How does an antibody grip a surface crowded with charged and polar side chains that water already solvates well? This site on bacterial holo-[acyl-carrier-protein] synthase mixes such groups with scattered nonpolar ones, across helices and loops. A binder has to make up for the water it displaces through close packing, hydrogen bonds or paired charges.

Target sequence: MIYGTGVDIIEIKRIQNSLTKFSPRFEEKVFTDNEIRYCQSQADPVKHFAARFAVKEAVSKSLGTGISKEVGLKDIEVVNQDSGKPLVVMNGQGKKLFEKLNLKCIHISISHDKHYAIAQAIAEQ

Starting antibody Fv: VH: EVQLVQSGAEVKKPGSSVKVSCKASGGIFRSQTISWVRQAPGQGLEWMGVIGPGYGLINYAQKFQGRVTITADESTSTAYMELSSLRSEDTAVYYCARALRLPTTIVYWGQGTLVTVSS VL: NFMLTQPHSVSESPGKTVTISCTRSSGSIDDQYVQWYQQRPGSAPTTVIYENKKRPSGVPDRFSGSIDSSSNSASLTISGLKTEDEADYYCQSWDYSDMVVVFGGGTKLTVL

Here is the predicted structure of the unmutated complex.
């Protein structure tokens, strides 16, 4: 059963500007250490950061809360399987909300082009 | 393993330019952030600027703005620093250095390139 | 931008402990990470501490870094001093408002 859905689109240049002007405060505030390490190991790190930001927004929308006390940006962690497939892991307060809502999982899909990243999230009960 | 190998020592006349190369190995070059740092004889370390190709990052210290150009060639995994309108006080050892994070955490250093400016 | 002030020199005997300070002139030392570099004469710098207290692979655990928010300073502590530790030491941080790297003036460590 679908509890909720969310979608977010982000301009990659906006993330590029934040990374170059406000490093390391921006990325440490928004992303987990694991996410930072993964993105920085990629040939196009800005694209990977933008995709993760879009996921965090989409997931928060799928829960009906947006980014809030109950679910912060770092509570929503994108983890890549060995295949490169992205998955969401809920941590901290976000994990408590996930359990409170009796969710089974949160499905994500990511797409991007030269200028934009888009993420979709489906919270399943 | 990360390695930064720089071009050899140079002797230049006042008014000319110098271009120092820094070949990086270990990891994906495009995702790296390379700073340039110089050290005049008997002096401390002086940051000149940075390039991060995968971040669209180029920034220069105010002192060198207008005289320094930092570039990268991704096909050869090489960063370059060019300093123009050379003066005797530009005599220094020039280092390239790779940051672990965007320019804030310099961790890996090249061997240095001595540039001597004399008439 | 801010300055990072280090003592010009420190000295201590082999086997003892020395602490080198790095004081930030304005803003908070907690704002950005501090790195520490060792430079022997005629050689390139090498990193002994990054991100306040982390050691790169191959750096012995007798090198440690710390932050003191009350004195607005970072410190490099070297215990069990060896003659090979005799070098210049630099601290480094980042000024995000001007987007520049800031180095301390350097400290000459003599091991007597």
């Amino acid at each position: 059963m679908i509890y909720g859905t969310g979608v977010d689109i982000i301009e990659i240049k906006r993330i590029q500007n934040s990374l170059t002007k406000f490093s390391p405060r921006f990325e440490e505030k928004v992303f987990t250490d694991n996410e930072i390490r993964y993105c920085q190991s990629q040939a196009d790190p800005v694209k990977h950061f933008a995709a993760r930001f879009a996921v965090k927004e989409a997931v928060s929308k799928s829960l009906g809360t947006g980014i809030s006390k109950e679910v912060g940006l770092k509570d929503i962690e994108v983890v890549n399987q060995d295949s490169g497939k992205p998955l969401v892991v809920m941590n901290g307060q976000g994990k408590k909300l996930f359990e409170k809502l009796n969710l089974k999982c949160i499905h994500i899909s990511i797409s991007h082009d030269k200028h934009y990243a888009i993420a979709q999230a489906i919270a399943e009960q | 393993e990360v390695q930064l190998v720089q071009s050899g020592a140079e002797v230049k006349k006042p008014g000319s330019s110098v271009k120092v190369s820094c070949k990086a190995s270990g990891g994906i070059f495009r995702s790296q952030t390379i700073s340039w740092v110089r050290q005049a004889p008997g002096q401390g370390l002086e940051w000149m600027g940075v390039i991060g190709p995968g971040y669209g990052l180029i920034n220069y210290a105010q002192k060198f703005q207008g005289r320094v150009t930092i570039t990268a060639d991704e096909s050869t995994s090489t960063a370059y620093m060019e300093l123009s309108s050379l003066r005797s006080e530009d005599t220094a050892v020039y280092y390239c250095a790779r940051a672990l994070r965007l320019p804030t955490t310099i961790v890996y250093w090249g061997q240095g390139t001595l540039v001597t400016v004399s008439s | 931008n801010f300055m990072l002030t280090q003592p010009h020199s420190v000295s201590e005997s082999p086997g003892k402990t020395v602490t080198i300070s790095c004081t930030r002139s304005s803003g908070s030392i907690d704002d950005q990470y501090v790195q520490w570099y060792q430079q022997r004469p005629g050689s390139a710098p090498t990193t002994v501490i990054y991100e306040n207290k982390k050691r790169p692979s191959g750096v012995p655990d007798r090198f440690s870094g710390s932050i003191d928010s009350s004195s607005n300073s970072a410190s490099l502590t070297i215990s069990g001093l060896k003659t090979e530790d005799e070098a210049d030491y630099y601290c480094q941080s980042w000024d995000y408002s001007d987007m520049v790297v800031v180095f301390g003036g350097g400290t000459k460590l003599t091991v007597l």

All structures and binding outcomes here are computed predictions, and none comes from an assay. Residues are numbered sequentially along each chain, without an antibody numbering scheme. Each variant is built on and compared with the baseline, the best design so far.

## Variant 1: CDR-L3

What happens when light-chain Tyr96Ser trades an aromatic ring for a small polar side chain?

Prediction: The variant is expected to be a stronger binder and becomes the baseline. The tyrosine only grazes target Lys21 and Ser23, and the serine still brushes Lys21. The ring seems dispensable, though these faint contacts do not explain the gain.

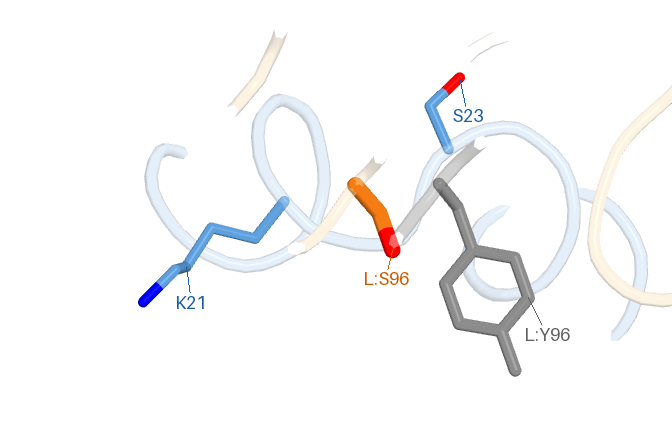
Light-chain Tyr96Ser beside target Lys21 and Ser23, with the old side chain gray, the new one orange and target residues blue. These views use one predicted model apiece and draw its polar contacts as dashes; only those that persist from model to model count as bonds in the text.

## Variant 2: CDR-H1 and CDR-H3

How does heavy-chain Ile28Arg + Arg30Leu + Arg101Glu fare?

Prediction: It is predicted to bind far worse. In the baseline, heavy-chain Ile28 rests on target Gln42 and Ala43, while heavy-chain Arg30 lies against that alanine and hydrogen-bonds to its backbone. Heavy-chain Arg101 forms a salt bridge with target Glu28.

The variant cannot be placed reliably, so its contacts are unknown. Setting one glutamate opposite another plausibly causes repulsion, but any of the three mutations could contribute.

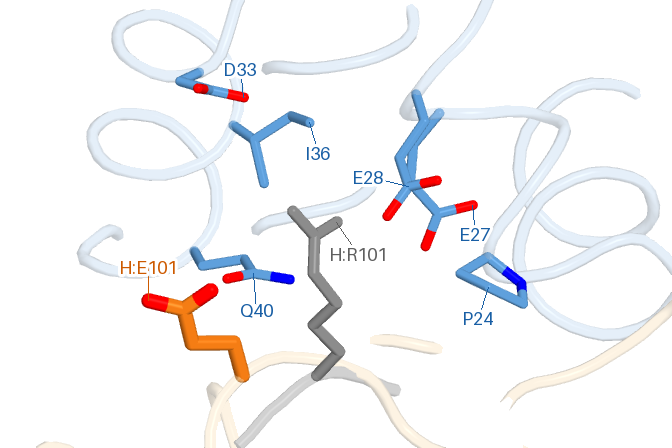
Heavy-chain Arg101Glu with nearby target residues, including Pro24, Glu27 and Glu28.

## Variant 3: CDR-H2

What follows from removing a side chain with heavy-chain Leu57Gly?

Prediction: The modelled interface deteriorates sharply. The leucine only skims target Thr20, and the glycine variant has no trustworthy bound structure. So slight a contact cannot account for the loss. The leucine may support the loop's shape, or glycine may make the backbone too flexible.

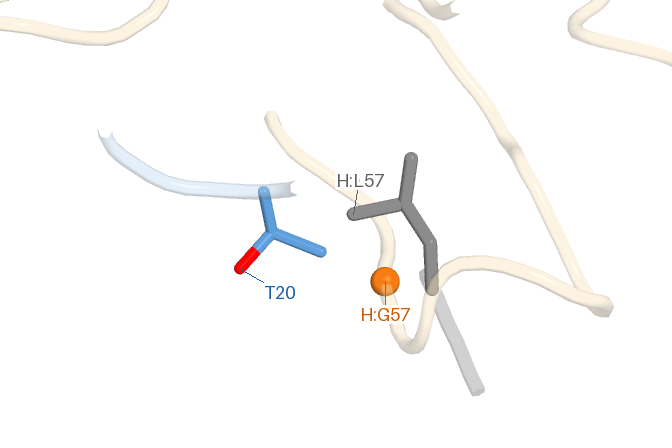
Heavy-chain Leu57Gly beside target Thr20.

## Variant 4: CDR-H1

Heavy-chain Ile28Thr keeps a branched side chain and adds a hydroxyl. What is the effect?

Prediction: Binding is expected to stay about the same, and the baseline stands. Isoleucine lies against target Gln42 and Ala43. Threonine keeps the Ala43 contact and hydrogen-bonds to the backbone of target Ser41, which may offset the lost packing.

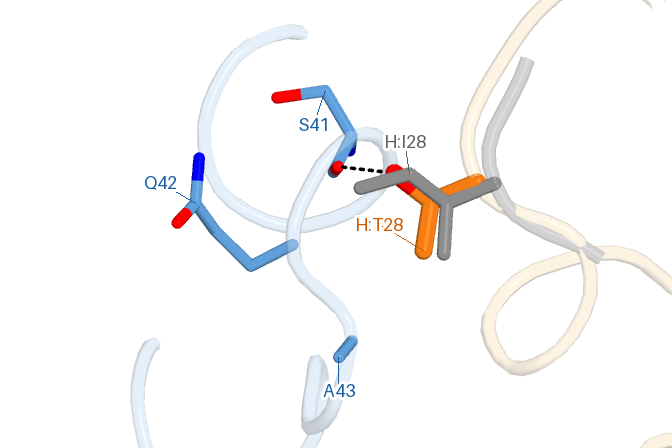
Heavy-chain Ile28Thr with target Ser41, Gln42 and Ala43.

## Variant 5: CDR-H3

What does moving a branch point do in heavy-chain Leu102Ile?

Prediction: The modelled interface is about as good as before, so leucine stays. Leucine sits against target Leu19 and Ser23. Isoleucine still meets Leu19, and engages Ser23 through a hydrogen bond from its own backbone. Either hydrophobic shape appears to suit this spot.

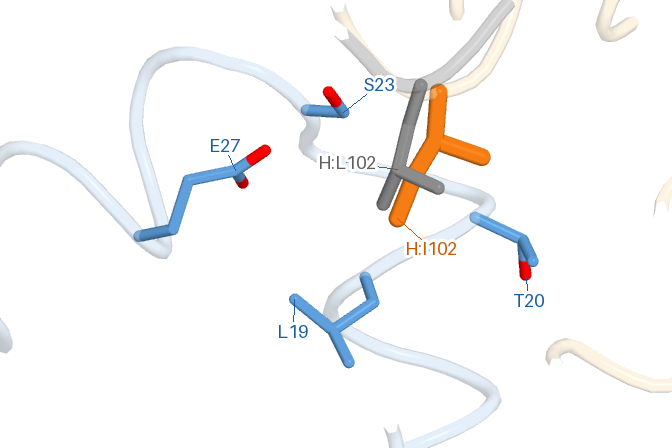
Heavy-chain Leu102Ile with target Leu19, Thr20, Ser23 and Glu27.

## Variant 6: CDR-L1

How does swapping an acid for an aromatic, light-chain Asp31Tyr, affect binding?

Prediction: The variant is predicted to bind about equally well and is not carried forward. Aspartate forms a salt bridge with target Arg25 and also hydrogen-bonds to it from the antibody backbone. Tyrosine keeps only the backbone bond, suggesting that the charge pair adds little.

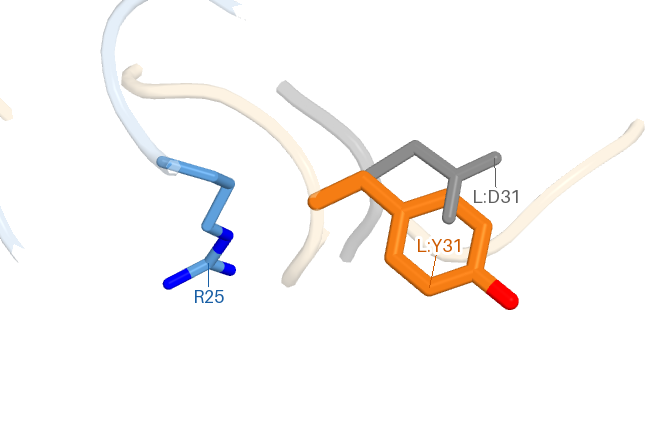
Light-chain Asp31Tyr beside target Arg25.

## Variant 7: the light-chain loops

What comes of light-chain Gln32Asp + Asn52Tyr + Val100Thr?

Prediction: A weaker binder is expected. Light-chain Gln32 hydrogen-bonds to the backbone of target Ser23, a residue the shorter aspartate hardly reaches. Light-chain positions 52 and 100 make no lasting target contact before or after. Heavy-chain Arg101 also loses its packing against target Glu28. These losses could explain the result, but the mutations' separate effects are unknown.

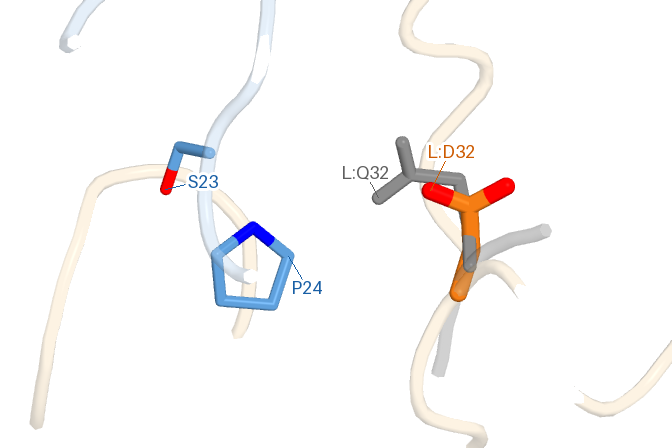
Light-chain Gln32Asp with target Ser23 and Pro24.

## Variant 8: CDR-H3

What if heavy-chain Leu102Gln introduces an amide of similar size?

Prediction: This variant is predicted to bind worse. Glutamine makes a backbone hydrogen bond to target Ser23 but gives up leucine's packing against target Leu19 and Ser23. Isoleucine makes the same bond and keeps the Leu19 contact without penalty, so hydrophobic contact with Leu19 is probably what matters.

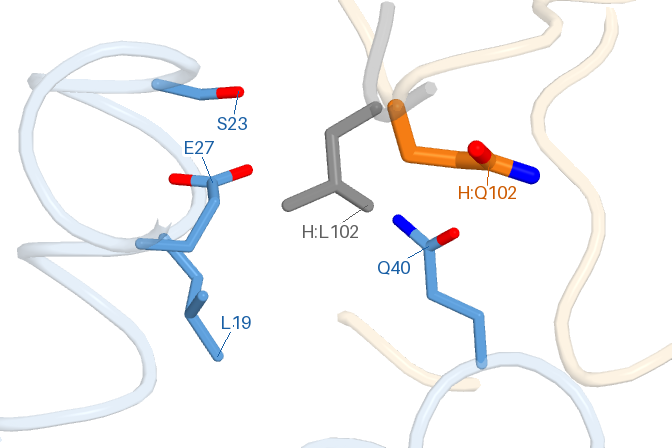
Heavy-chain Leu102Gln with target Leu19, Ser23, Glu27 and Gln40.

## Variant 9: CDR-H2

How does heavy-chain Tyr55Val, with its smaller nonpolar side chain, compare?

Prediction: It is expected to be a much weaker binder. Tyrosine nestles against target Leu19, Pro45 and Val46, while its backbone hydrogen-bonds to target Gln16. No dependable bound arrangement emerges with valine, which is probably too short to span this nonpolar patch.

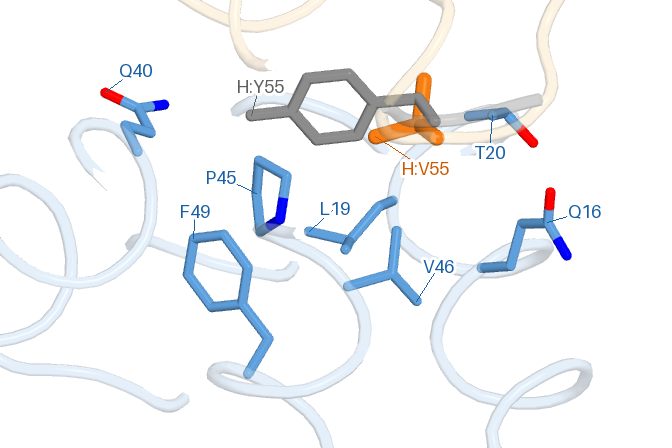
Heavy-chain Tyr55Val with target residues including Gln16, Leu19, Pro45 and Val46.

## Variant 10: CDR-L1

Light-chain Asp31Asn removes a charge while preserving shape. What results?

Prediction: Computed binding is essentially unchanged, and the baseline stays. The salt bridge to target Arg25 disappears, the backbone bond to it persists, and heavy-chain Leu102 gains a backbone hydrogen bond to target Ser23. As with tyrosine, the charge pair seems expendable, perhaps because water satisfies both charges nearly as well.

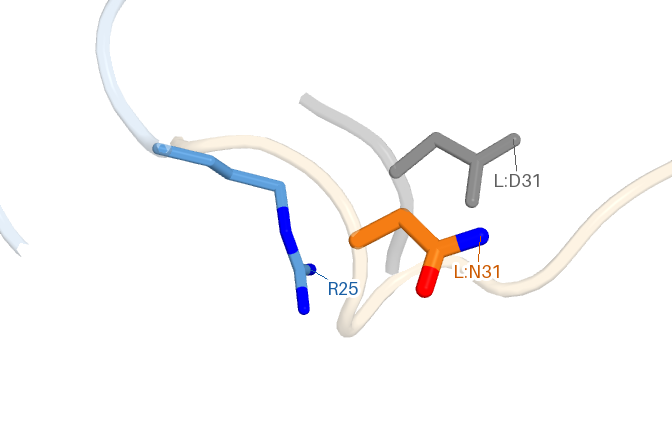
Light-chain Asp31Asn beside target Arg25.

## Variant 11: CDR-L1

What does replacing a phenol with a small branched group do in light-chain Tyr33Val?

Prediction: The modelled interface deteriorates. Tyrosine lies against target Pro24 and Glu28 and hydrogen-bonds to the latter, whereas valine makes no persistent contact. Heavy-chain Arg101 also stops packing against target Glu28, so the tyrosine may both grip the target and help position that arginine.

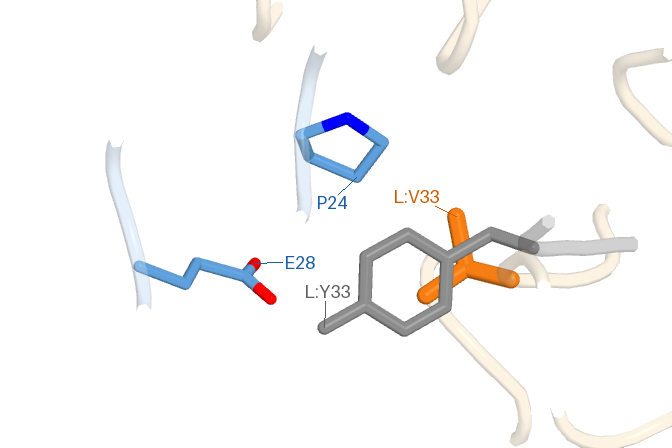
Light-chain Tyr33Val with target Pro24 and Glu28.

## Variant 12: both chains

How does heavy-chain Ser31Asn + heavy-chain Tyr55Gln + light-chain Ser96Asp perform?

Prediction: The combination is predicted to bind far worse. In the baseline, heavy-chain Ser31 hydrogen-bonds to the backbone of target Gln40 and touches target Pro45. Heavy-chain Tyr55 covers the nonpolar patch, and light-chain Ser96 grazes target Lys21. The variant's placement is too uncertain to read new contacts. Losing the ring is a plausible cause, given the valine result, but the other mutations may share the blame.

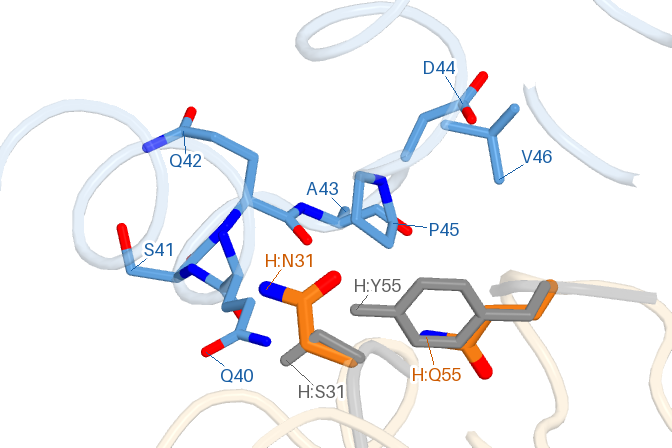
Heavy-chain Tyr55Gln + Ser31Asn, laid onto the earlier design's pose, with target Gln40 through Val46.

## Variant 13: both chains

How does heavy-chain Ile28Pro + heavy-chain Thr104Glu + light-chain Asp31Glu perform?

Prediction: The modelled interface improves, and all three mutations enter the baseline. Proline meets target Gln42 and Ala43 as isoleucine does. Heavy-chain Glu104 gives up threonine's packing against target Ser23 and Pro24 and finds no stable partner. Light-chain Glu31 only brushes target Pro24 and Arg25, without aspartate's salt bridge or backbone bond.

The new contacts arise elsewhere. Heavy-chain Arg101 gains a salt bridge with target Glu27, and heavy-chain Pro103 settles against target Ser23 and Pro24. Meanwhile, packing is lost between heavy-chain Arg101 and target Glu28 and between heavy-chain Leu102 and target Ser23, as is the backbone bond from light-chain Asp30 to target Arg25. CDR-H3 appears to reseat itself, though this variant alone cannot assign credit.

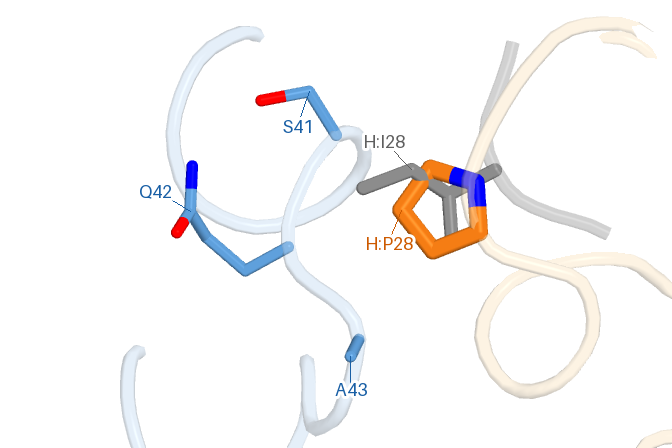
Heavy-chain Ile28Pro with target Ser41, Gln42 and Ala43.

## Variant 14: CDR-H1

What happens when heavy-chain Gln32Phe replaces an amide with an aromatic ring?

Prediction: The variant is predicted to bind better and becomes the baseline. Neither residue holds a contact with the target, and heavy-chain Ser31 loses its packing against target Pro45. The contacts therefore leave the gain unexplained, although phenylalanine might steady the loop from within the antibody.

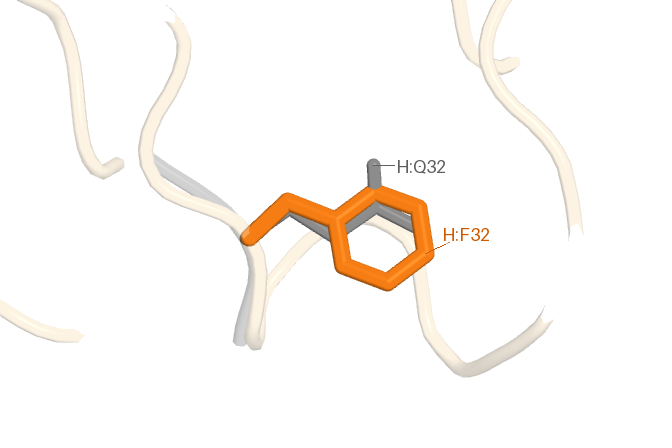
Heavy-chain Gln32Phe, with no target residue near enough to be drawn.

## Variant 15: CDR-H3

What does restoring the starting residue with heavy-chain Glu104Thr do?

Prediction: The result is expected to be a weaker binder, so glutamate stays. Threonine regains contact with target Ser23, which glutamate lacks, but heavy-chain Pro103 loses its hold on target Pro24. This single reversal supports a contribution from glutamate, perhaps an indirect one through the seating of the neighbouring proline.

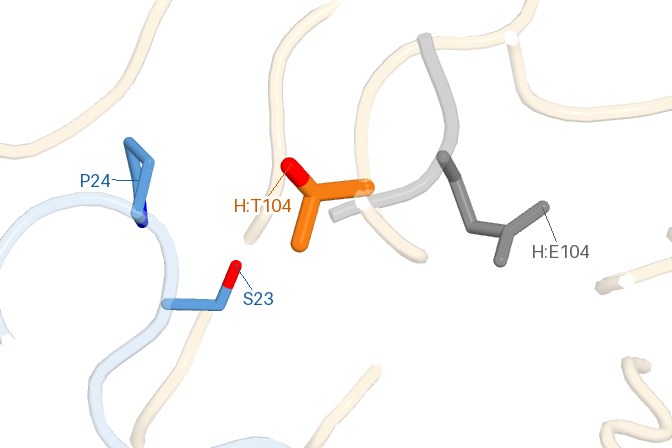
Heavy-chain Glu104Thr with target Ser23 and Pro24.

## Variant 16: CDR-H1

How does the reversal heavy-chain Pro28Ile compare with the baseline?

Prediction: It is predicted to bind worse, so proline stays. Proline contacts target Gln42 and Ala43, while isoleucine here reaches only Ala43, although heavy-chain Tyr55 regains a backbone bond to target Gln16. Threonine also lacks the Gln42 contact yet matches isoleucine in the earlier baseline, so proline's advantage may lie more in restraining the loop than in packing.

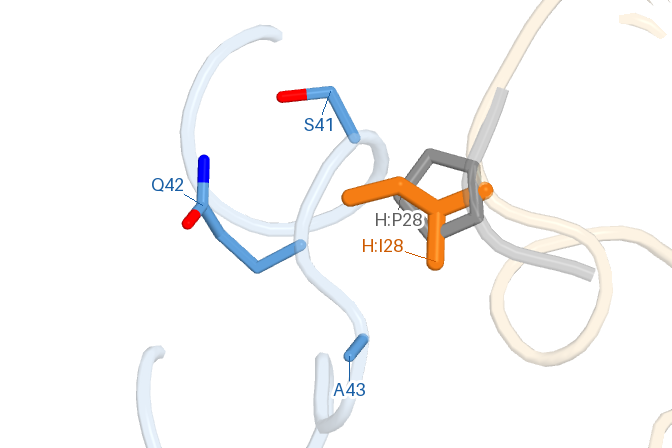
Heavy-chain Pro28Ile with target Ser41, Gln42 and Ala43.

## The resulting design

Variant 14 is the best overall, carrying heavy-chain Ile28Pro + Gln32Phe + Thr104Glu and light-chain Asp31Glu + Tyr96Ser. It is predicted to bind far better than the start, with moderate confidence in the modelled interface.

Final sequence: VH: EVQLVQSGAEVKKPGSSVKVSCKASGGPFRSFTISWVRQAPGQGLEWMGVIGPGYGLINYAQKFQGRVTITADESTSTAYMELSSLRSEDTAVYYCARALRLPETIVYWGQGTLVTVSS VL: NFMLTQPHSVSESPGKTVTISCTRSSGSIDEQYVQWYQQRPGSAPTTVIYENKKRPSGVPDRFSGSIDSSSNSASLTISGLKTEDEADYYCQSWDSSDMVVVFGGGTKLTVL

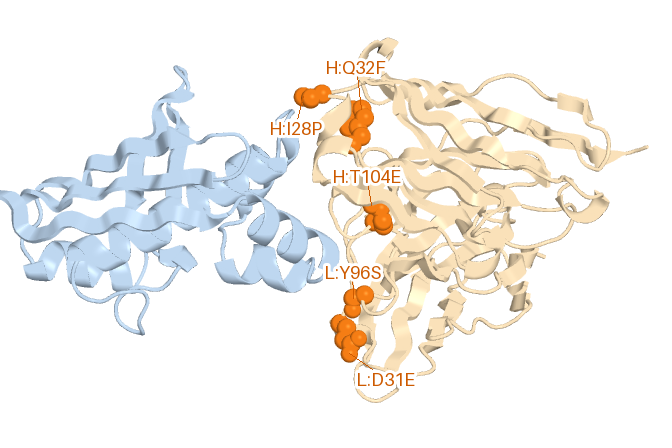
The whole final complex, with the target pale blue, the antibody pale orange and side chains that differ from the start as orange spheres.

## What this target wants

The predictions favor covering the target's nonpolar spots, with tyrosine at heavy-chain 55 against target Pro45 and leucine or isoleucine at heavy-chain 102 against target Leu19. On the acidic patch, they favor heavy-chain Arg101 paired with target Glu27 and Glu28, alongside light-chain Tyr33 on target Pro24 and Glu28. Heavy-chain Arg30 and light-chain Gln32 bond to the target backbone, and heavy-chain Pro103 and light-chain Met99 add packing. Neither these residues nor heavy-chain Arg101 are tested alone.

The predictions also favor heavy-chain Pro28, Phe32, Leu57 and Glu104, possibly for loop shape, and serine over tyrosine at light-chain 96. Light-chain 31 tolerates several chemistries. The changes to avoid, on this computed evidence, are shrinking either contact tyrosine, making heavy-chain 102 polar, placing glycine at heavy-chain 57 and, less certainly, reversing the charge at heavy-chain 101.